The target is a Roadblock/LAMTOR2 domain-containing protein from Methanoregulaceae.

Target sequence: MLKEKIKGYIERIKRIEGILDCALISRDGIMLGKSWEGEFNEPWLAAMCATLFASAESTSAILKLQPPDAVSIMIREKTIMVLGAGEKLLIVAIIGNAGTAAPGIPQLEGLAREIGGSF

Starting binder sequence: SPEAEDAKMLRVFKILFRAEGEAIRYLQPSPEVSAIVDQLDRDLDRAETANEAIEARQKFRRALRALQ

Computed backbone of the complex, before any changes:
Amino acid sequence: MLKEKIKGYIERIKRIEGILDCALISRDGIMLGKSWEGEFNEPWLAAMCATLFASAESTSAILKLQPPDAVSIMIREKTIMVLGAGEKLLIVAIIGNAGTAAPGIPQLEGLAREIGGSF
Amino acid sequence: SPEAEDAKMLRVFKILFRAEGEAIRYLQPSPEVSAIVDQLDRDLDRAETANEAIEARQKFRRALRALQ
Repeated sequence: MLKEKIKGYIERIKRIEGILDCALISRDGIMLGKSWEGEFNEPWLAAMCATLFASAESTSAILKLQPPDAVSIMIREKTIMVLGAGEKLLIVAIIGNAGTAAPGIPQLEGLAREIGGSF
Repeated sequence: SPEAEDAKMLRVFKILFRAEGEAIRYLQPSPEVSAIVDQLDRDLDRAETANEAIEARQKFRRALRALQ
């Protein structure tokens, strides 16, 4: 049930235009599910992405600003985007070509809110 | 080698997770938060693998949530 729910959300994120791959992780750095078929060190990735987002939260708090909605790592022809999905979850998305201007970003943000409301 | 890669990541995680703890200690000052951060530091001192460091952070995050 929980695994099927996570798998369903992974499939929905993957279908968004411009999304090459994605993962759902907890803010504690636990890998919940991914779209990649190959092997990589899932615990290391989940911990690093969760820590990256937590660091962004601390940065915003130090500046007395609102918490971040997302963090983007822009690399050649791709962007790694880590988005808040409620208080407990994060979405990691690999986005092609247009980066943060990709046409699917608003749909991804809407789905992040839906996922956060569901957990 | 797998051992060399793990040692590198262990060092990286110790640095990052200690910094996260200190940021929280600063932003949310209380005896309870300080005790939780102290426990994180002890768990990181004892960690011998990258995964053990990750587990230390997971425990730290759970403890913070329990205060709220």

All structures and binding outcomes here are predictions, and none has been checked by experiment.

Trial 1 is A23S. Carrying it, the binder is predicted to bind better than the starting design. The alanine, in helix 1, only grazes target S58, whereas serine hydrogen-bonds to it, and binder E20 also comes to rest against target A54. Adding a polar partner with little extra bulk probably explains the gain. This variant becomes the reference, the design that further mutations build on.

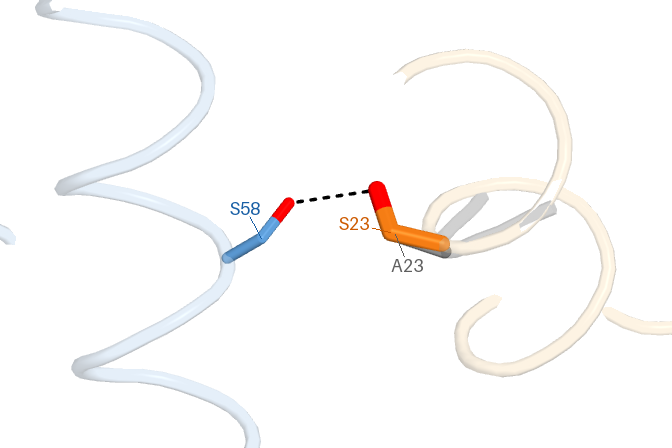
A23S beside target S58, with the old side chain in gray, the new one in orange and target residues in blue. Only one of the repeated predictions is pictured each time, with dashes for its possible hydrogen bonds; the description keeps to bonds found in a majority of the models.

Trial 2, K8Y, comes out roughly neutral for predicted affinity. Neither lysine nor tyrosine at this helix 1 position makes a lasting contact with the target, so the reference stays.

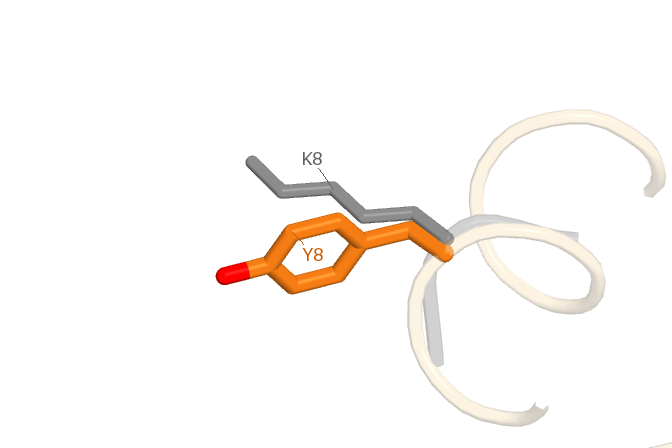
K8Y, with no target residue close enough to draw.

In trial 3, with F13S, predicted binding is badly impaired. The helix 1 phenylalanine lies against target W44 and M48, which serine scarcely reaches. Binder V12 and F17 pick up contacts with W44 and M48 respectively, but binder A50 loses W44. This greasy patch seems to need a large nonpolar side chain, and F13 stays.

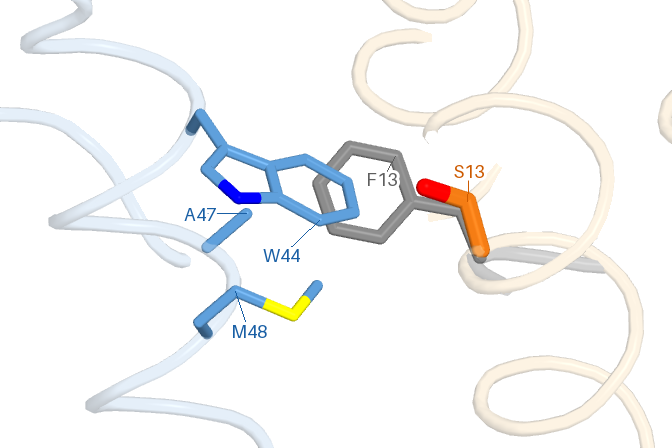
F13S with target W44, A47 and M48.

Trial 4 changes helix 1 through D6L, F17Y, E20K and L27Y, and predicted affinity falls sharply. In the reference, D6 brushes target W44, F17 meets T51, E20 meets A54, and L27 covers S58 and A61. The variant has no reliable docked position. Reversed charge or added bulk could be responsible, but the mutations cannot be separated.

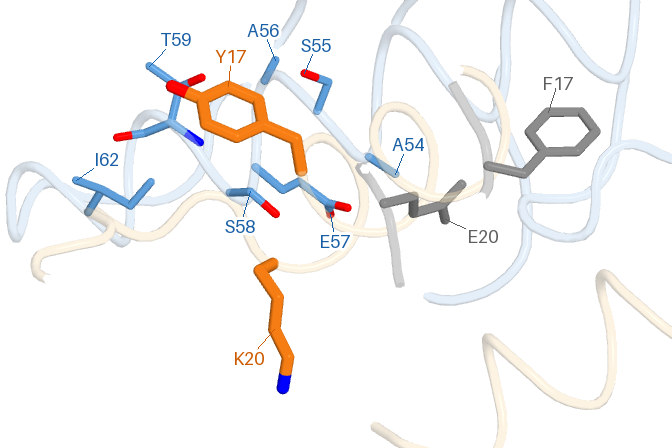
F17Y and E20K overlaid on the reference pose, near target A54, S55, S58 and I62.

Trial 5, combining L27A, R57F and R65K, greatly decreases predicted affinity, and again the binder cannot be placed with confidence. Besides trimming L27, it alters two arginines in helix 3. R57 hydrogen-bonds to the backbone of target R27 and D28, which phenylalanine's ring cannot do, and R65 forms a salt bridge with D28. Weakening both ends of this group of contacts may be too much.

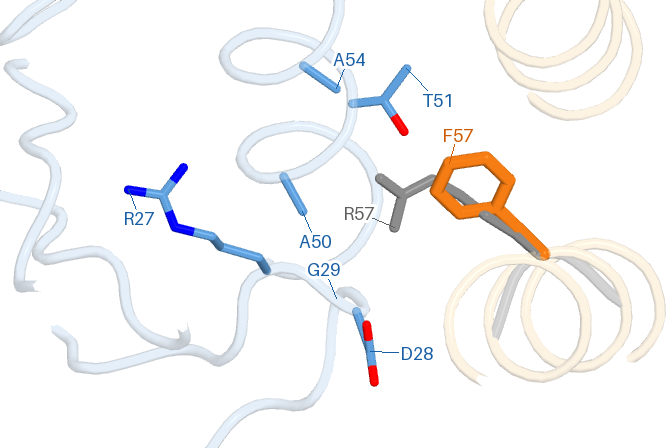
R57F overlaid on the reference pose, near target R27, D28, A50 and T51.

Trial 6 brings I15T, Q28N and R61S, which should make the binder stick more tightly, according to the model. Binder positions 15 (helix 1) and 28 (a loop) stay clear of the target. At 61 in helix 3, a salt bridge to target D28 gives way to a serine hydrogen bond, while binder E20 gains contact with target T51. A short donor may suit D28 here, though no single mutation can take the credit. All three enter the reference.

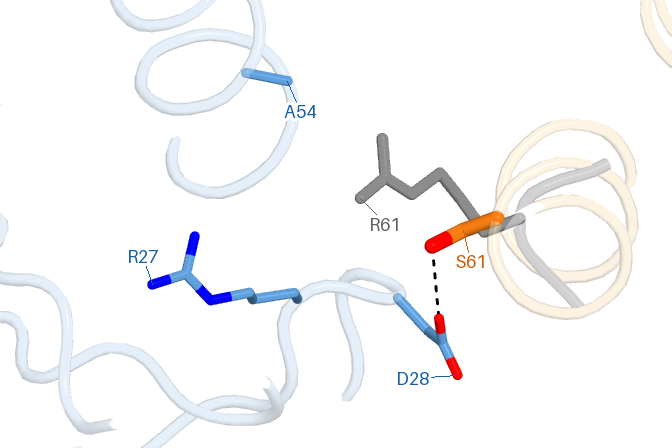
R61S with target R27, D28 and A54.

Carrying E5L, M9R and V12I in trial 7, the binder is predicted to bind far worse than the reference. In helix 1, E5 and M9 lean on target W44 and V12 grazes M48. The variant yields no trustworthy pose, so it is only a guess that arginine's charge is unwelcome on this hydrophobic surface.

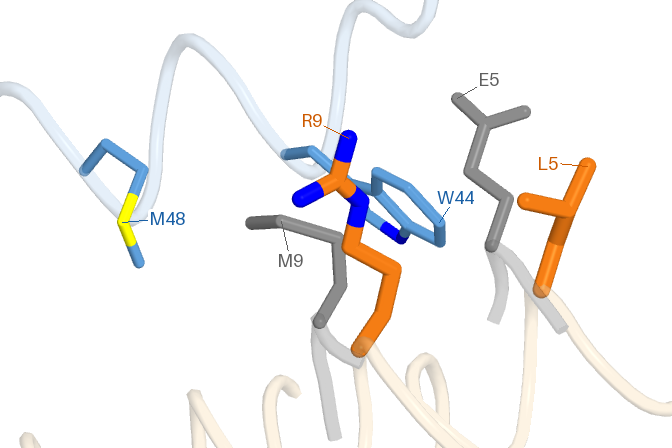
M9R and E5L with target W44 and M48.

Trial 8, with E5I, M9W and Q58H, is strongly affinity-reducing in the prediction. I5 drops the contact with target W44, while W9 keeps its own. In helix 3, H58 retains the glutamine's contact with target I30 and adds a backbone hydrogen bond to G29. Binder I54 loses target P43, and binder R57 trades packing on T51 for a hydrogen bond. The larger rings may shift the fit, but the contacts do not clearly account for so large a drop.

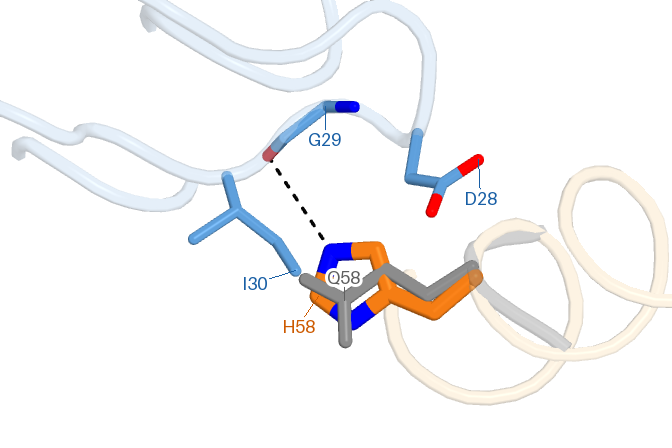
Q58H with target D28, G29 and I30.

Under M9V, A50W, R57T and S61H in trial 9, predicted binding is severely impaired, with no dependable pose. Binder M9 and A50 both touch target W44 in the reference, where a tryptophan at 50 might be crowded. Threonine is probably too short for R57's backbone hydrogen bonds, and S61, a partner of target D28, is replaced too.

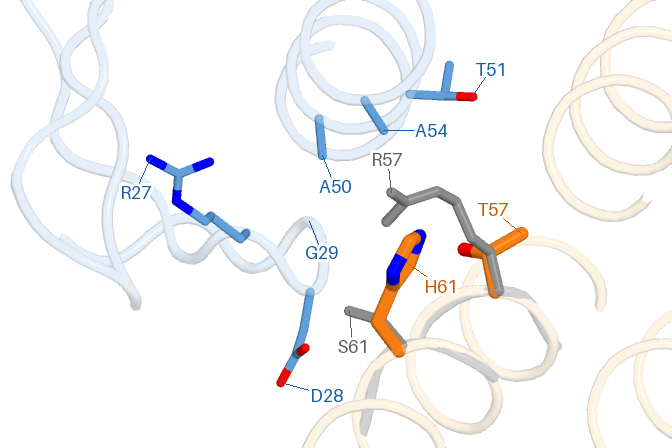
S61H and R57T overlaid on the reference pose, near target R27, D28, A50 and T51.

Trial 10 introduces E5D, K8Y, S30T and E48T, and predicted affinity rises. The shorter D5 now only skims target W44. Y8, neutral alone earlier, makes no lasting contact, nor do binder loop positions 30 and 48 before or after. Binder L16 gains contact with target T51, but the contacts offer little explanation. All four join the reference.

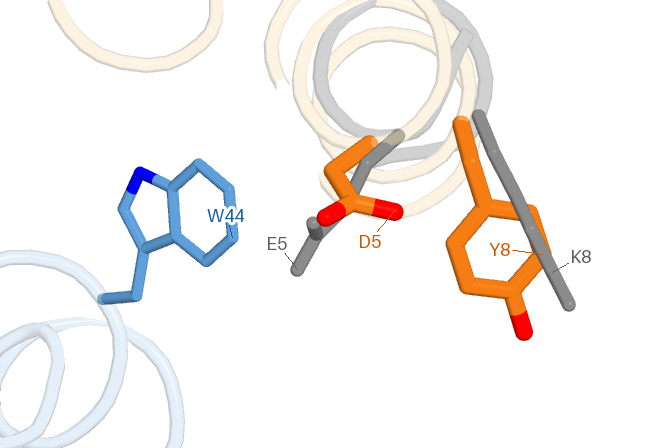
E5D and K8Y with target W44.

In trial 11, F13V, L16R, S23N and R65F together cut predicted affinity steeply and leave the docking uncertain. The set shrinks F13, now resting on target W44, A47 and M48, and puts a charge where L16 meets M48 and T51. It also replaces the serine bonded to target S58 and removes the charge paired with D28. Any of these could hurt.

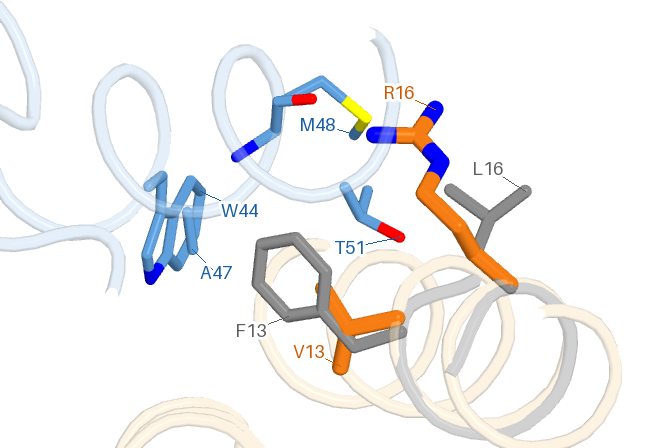
F13V and L16R overlaid on the reference pose, near target W44, A47, M48 and T51.

Trial 12's D6E, L27F, R62K and R65S make the modelled binder stick much less tightly. Position 6 still just brushes target W44. F27 keeps the leucine's contacts with target A61 and I62 but loses S58. In helix 3, K62 gains a salt bridge to target D28 while S65 gives one up. The relocated bridge may be a poor substitute, or the ring may fit less well than leucine.

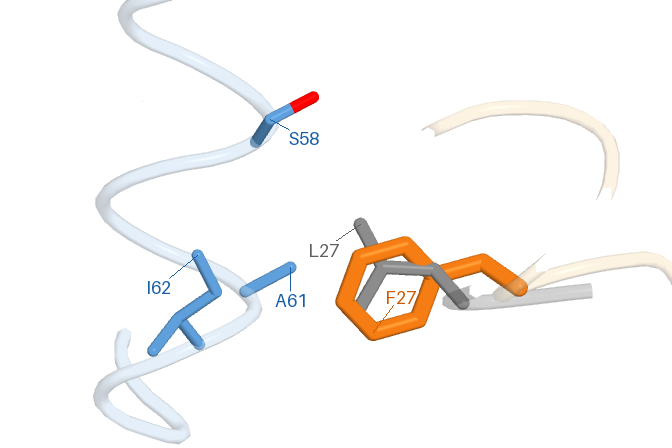
L27F with target S58, A61 and I62.

With E20L alone in trial 13, the binder is expected to bind far worse than the reference. The glutamate hydrogen-bonds to target T51 and lies against T51 and A54, while leucine keeps only A54. Binder L16 also loses T51, and binder R57 leaves the backbone of target R27 and D28 to bond with T51 instead. E20 thus appears to hold a polar network in place that a hydrocarbon cannot maintain.

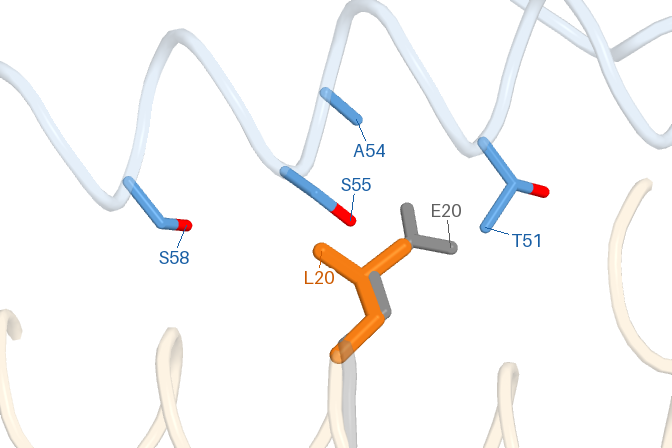
E20L with target T51, A54, S55 and S58.

Trial 14 combines F13I, E20D, I54Q and R65L, and the predicted effect is a large loss of affinity. No convincing pose emerges. Aspartate keeps the charge at 20 but may fall short of target T51. Glutamine puts a polar group where I54, in helix 3, nestles against target P43, W44 and A47. F13's ring and R65's charge go as well, so the cause is unresolved.

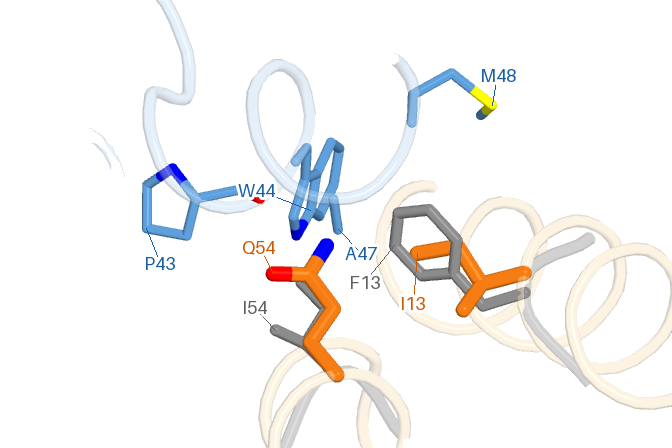
I54Q and F13I overlaid on the reference pose, near target P43, W44, A47 and M48.

In trial 15, A50I, I54Y and Q58H leave predicted binding heavily impaired. These helix 3 positions face target W44, the P43/W44/A47 patch and I30 respectively. All three become bulkier, which may push the helix away, though the variant lacks a reliable pose to show it.

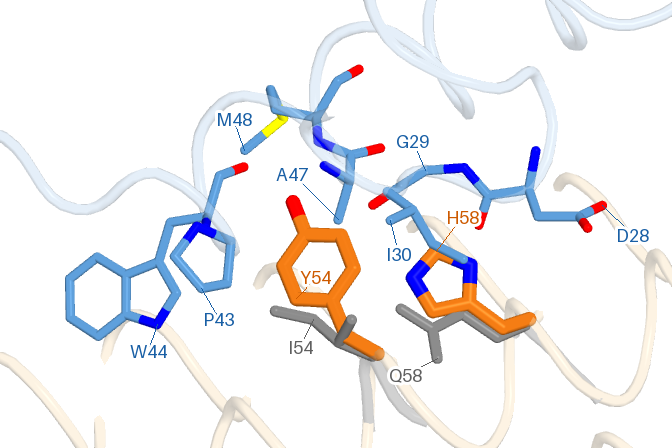
I54Y and Q58H overlaid on the reference pose, near target G29, I30, P43, W44 and A47.

Trial 16 makes M9Q, F13M, L27A and R65Q, and computed affinity falls a long way. Q9 still touches target W44, but M13 loses A47, A27 loses S58, A61 and I62, and Q65 reduces the D28 salt bridge to a hydrogen bond. Binder L16 also slips off target M48. A new hydrogen bond from binder N51 to W44 apparently cannot offset the thinner packing.

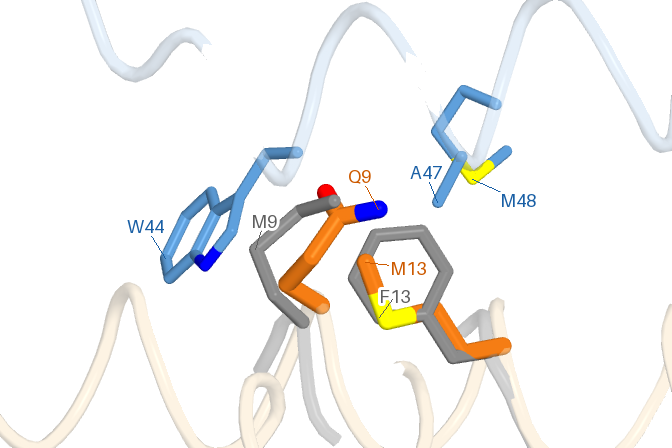
F13M and M9Q with target W44, A47 and M48.

The best design is therefore the trial 10 variant, predicted to bind far better than the start, with a confidently modelled interface. It carries E5D, K8Y, I15T, A23S, Q28N, S30T, E48T and R61S.

Final binder sequence: SPEADDAYMLRVFKTLFRAEGESIRYLNPTPEVSAIVDQLDRDLDRATTANEAIEARQKFSRALRALQ

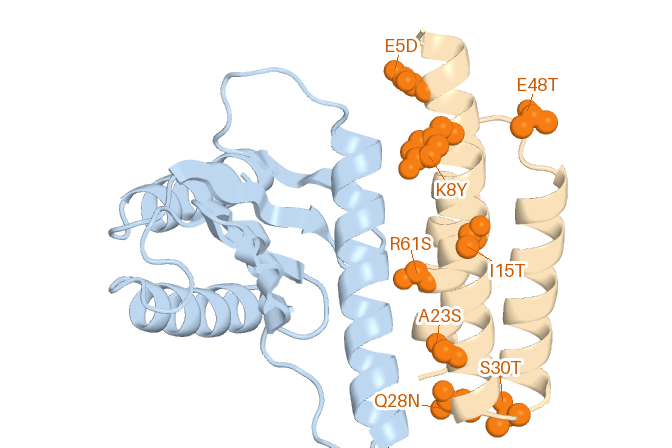
The final complex, with the target in pale blue, the binder in pale orange and side chains that differ from the start as orange spheres.

For this target, the predictions favor nonpolar cover over W44, A47 and M48, supplied by a large aromatic at binder position 13 together with M9, L16, a small A50 and an aliphatic I54. Binder L27 covers a second patch at target S58, A61 and I62. Between the patches, they favor binder F17 and a hydrogen-bonding glutamate at 20 against target T51, and serine at 23 for target S58. Around target D28, the favored arrangement is binder R57 bonding to the backbone, S61 donating a hydrogen bond and R65 forming a salt bridge, with Q58 resting on target I30.

Single mutations support the choices at 13, 20 and 23, while the rest depend on modelled contacts and grouped changes. The predictions argue against shrinking F13 or making position 20 hydrophobic. More tentatively, they disfavor adding charge to the W44/M48 patch, enlarging binder positions 50, 54 and 58, and replacing L27, R57 or R65.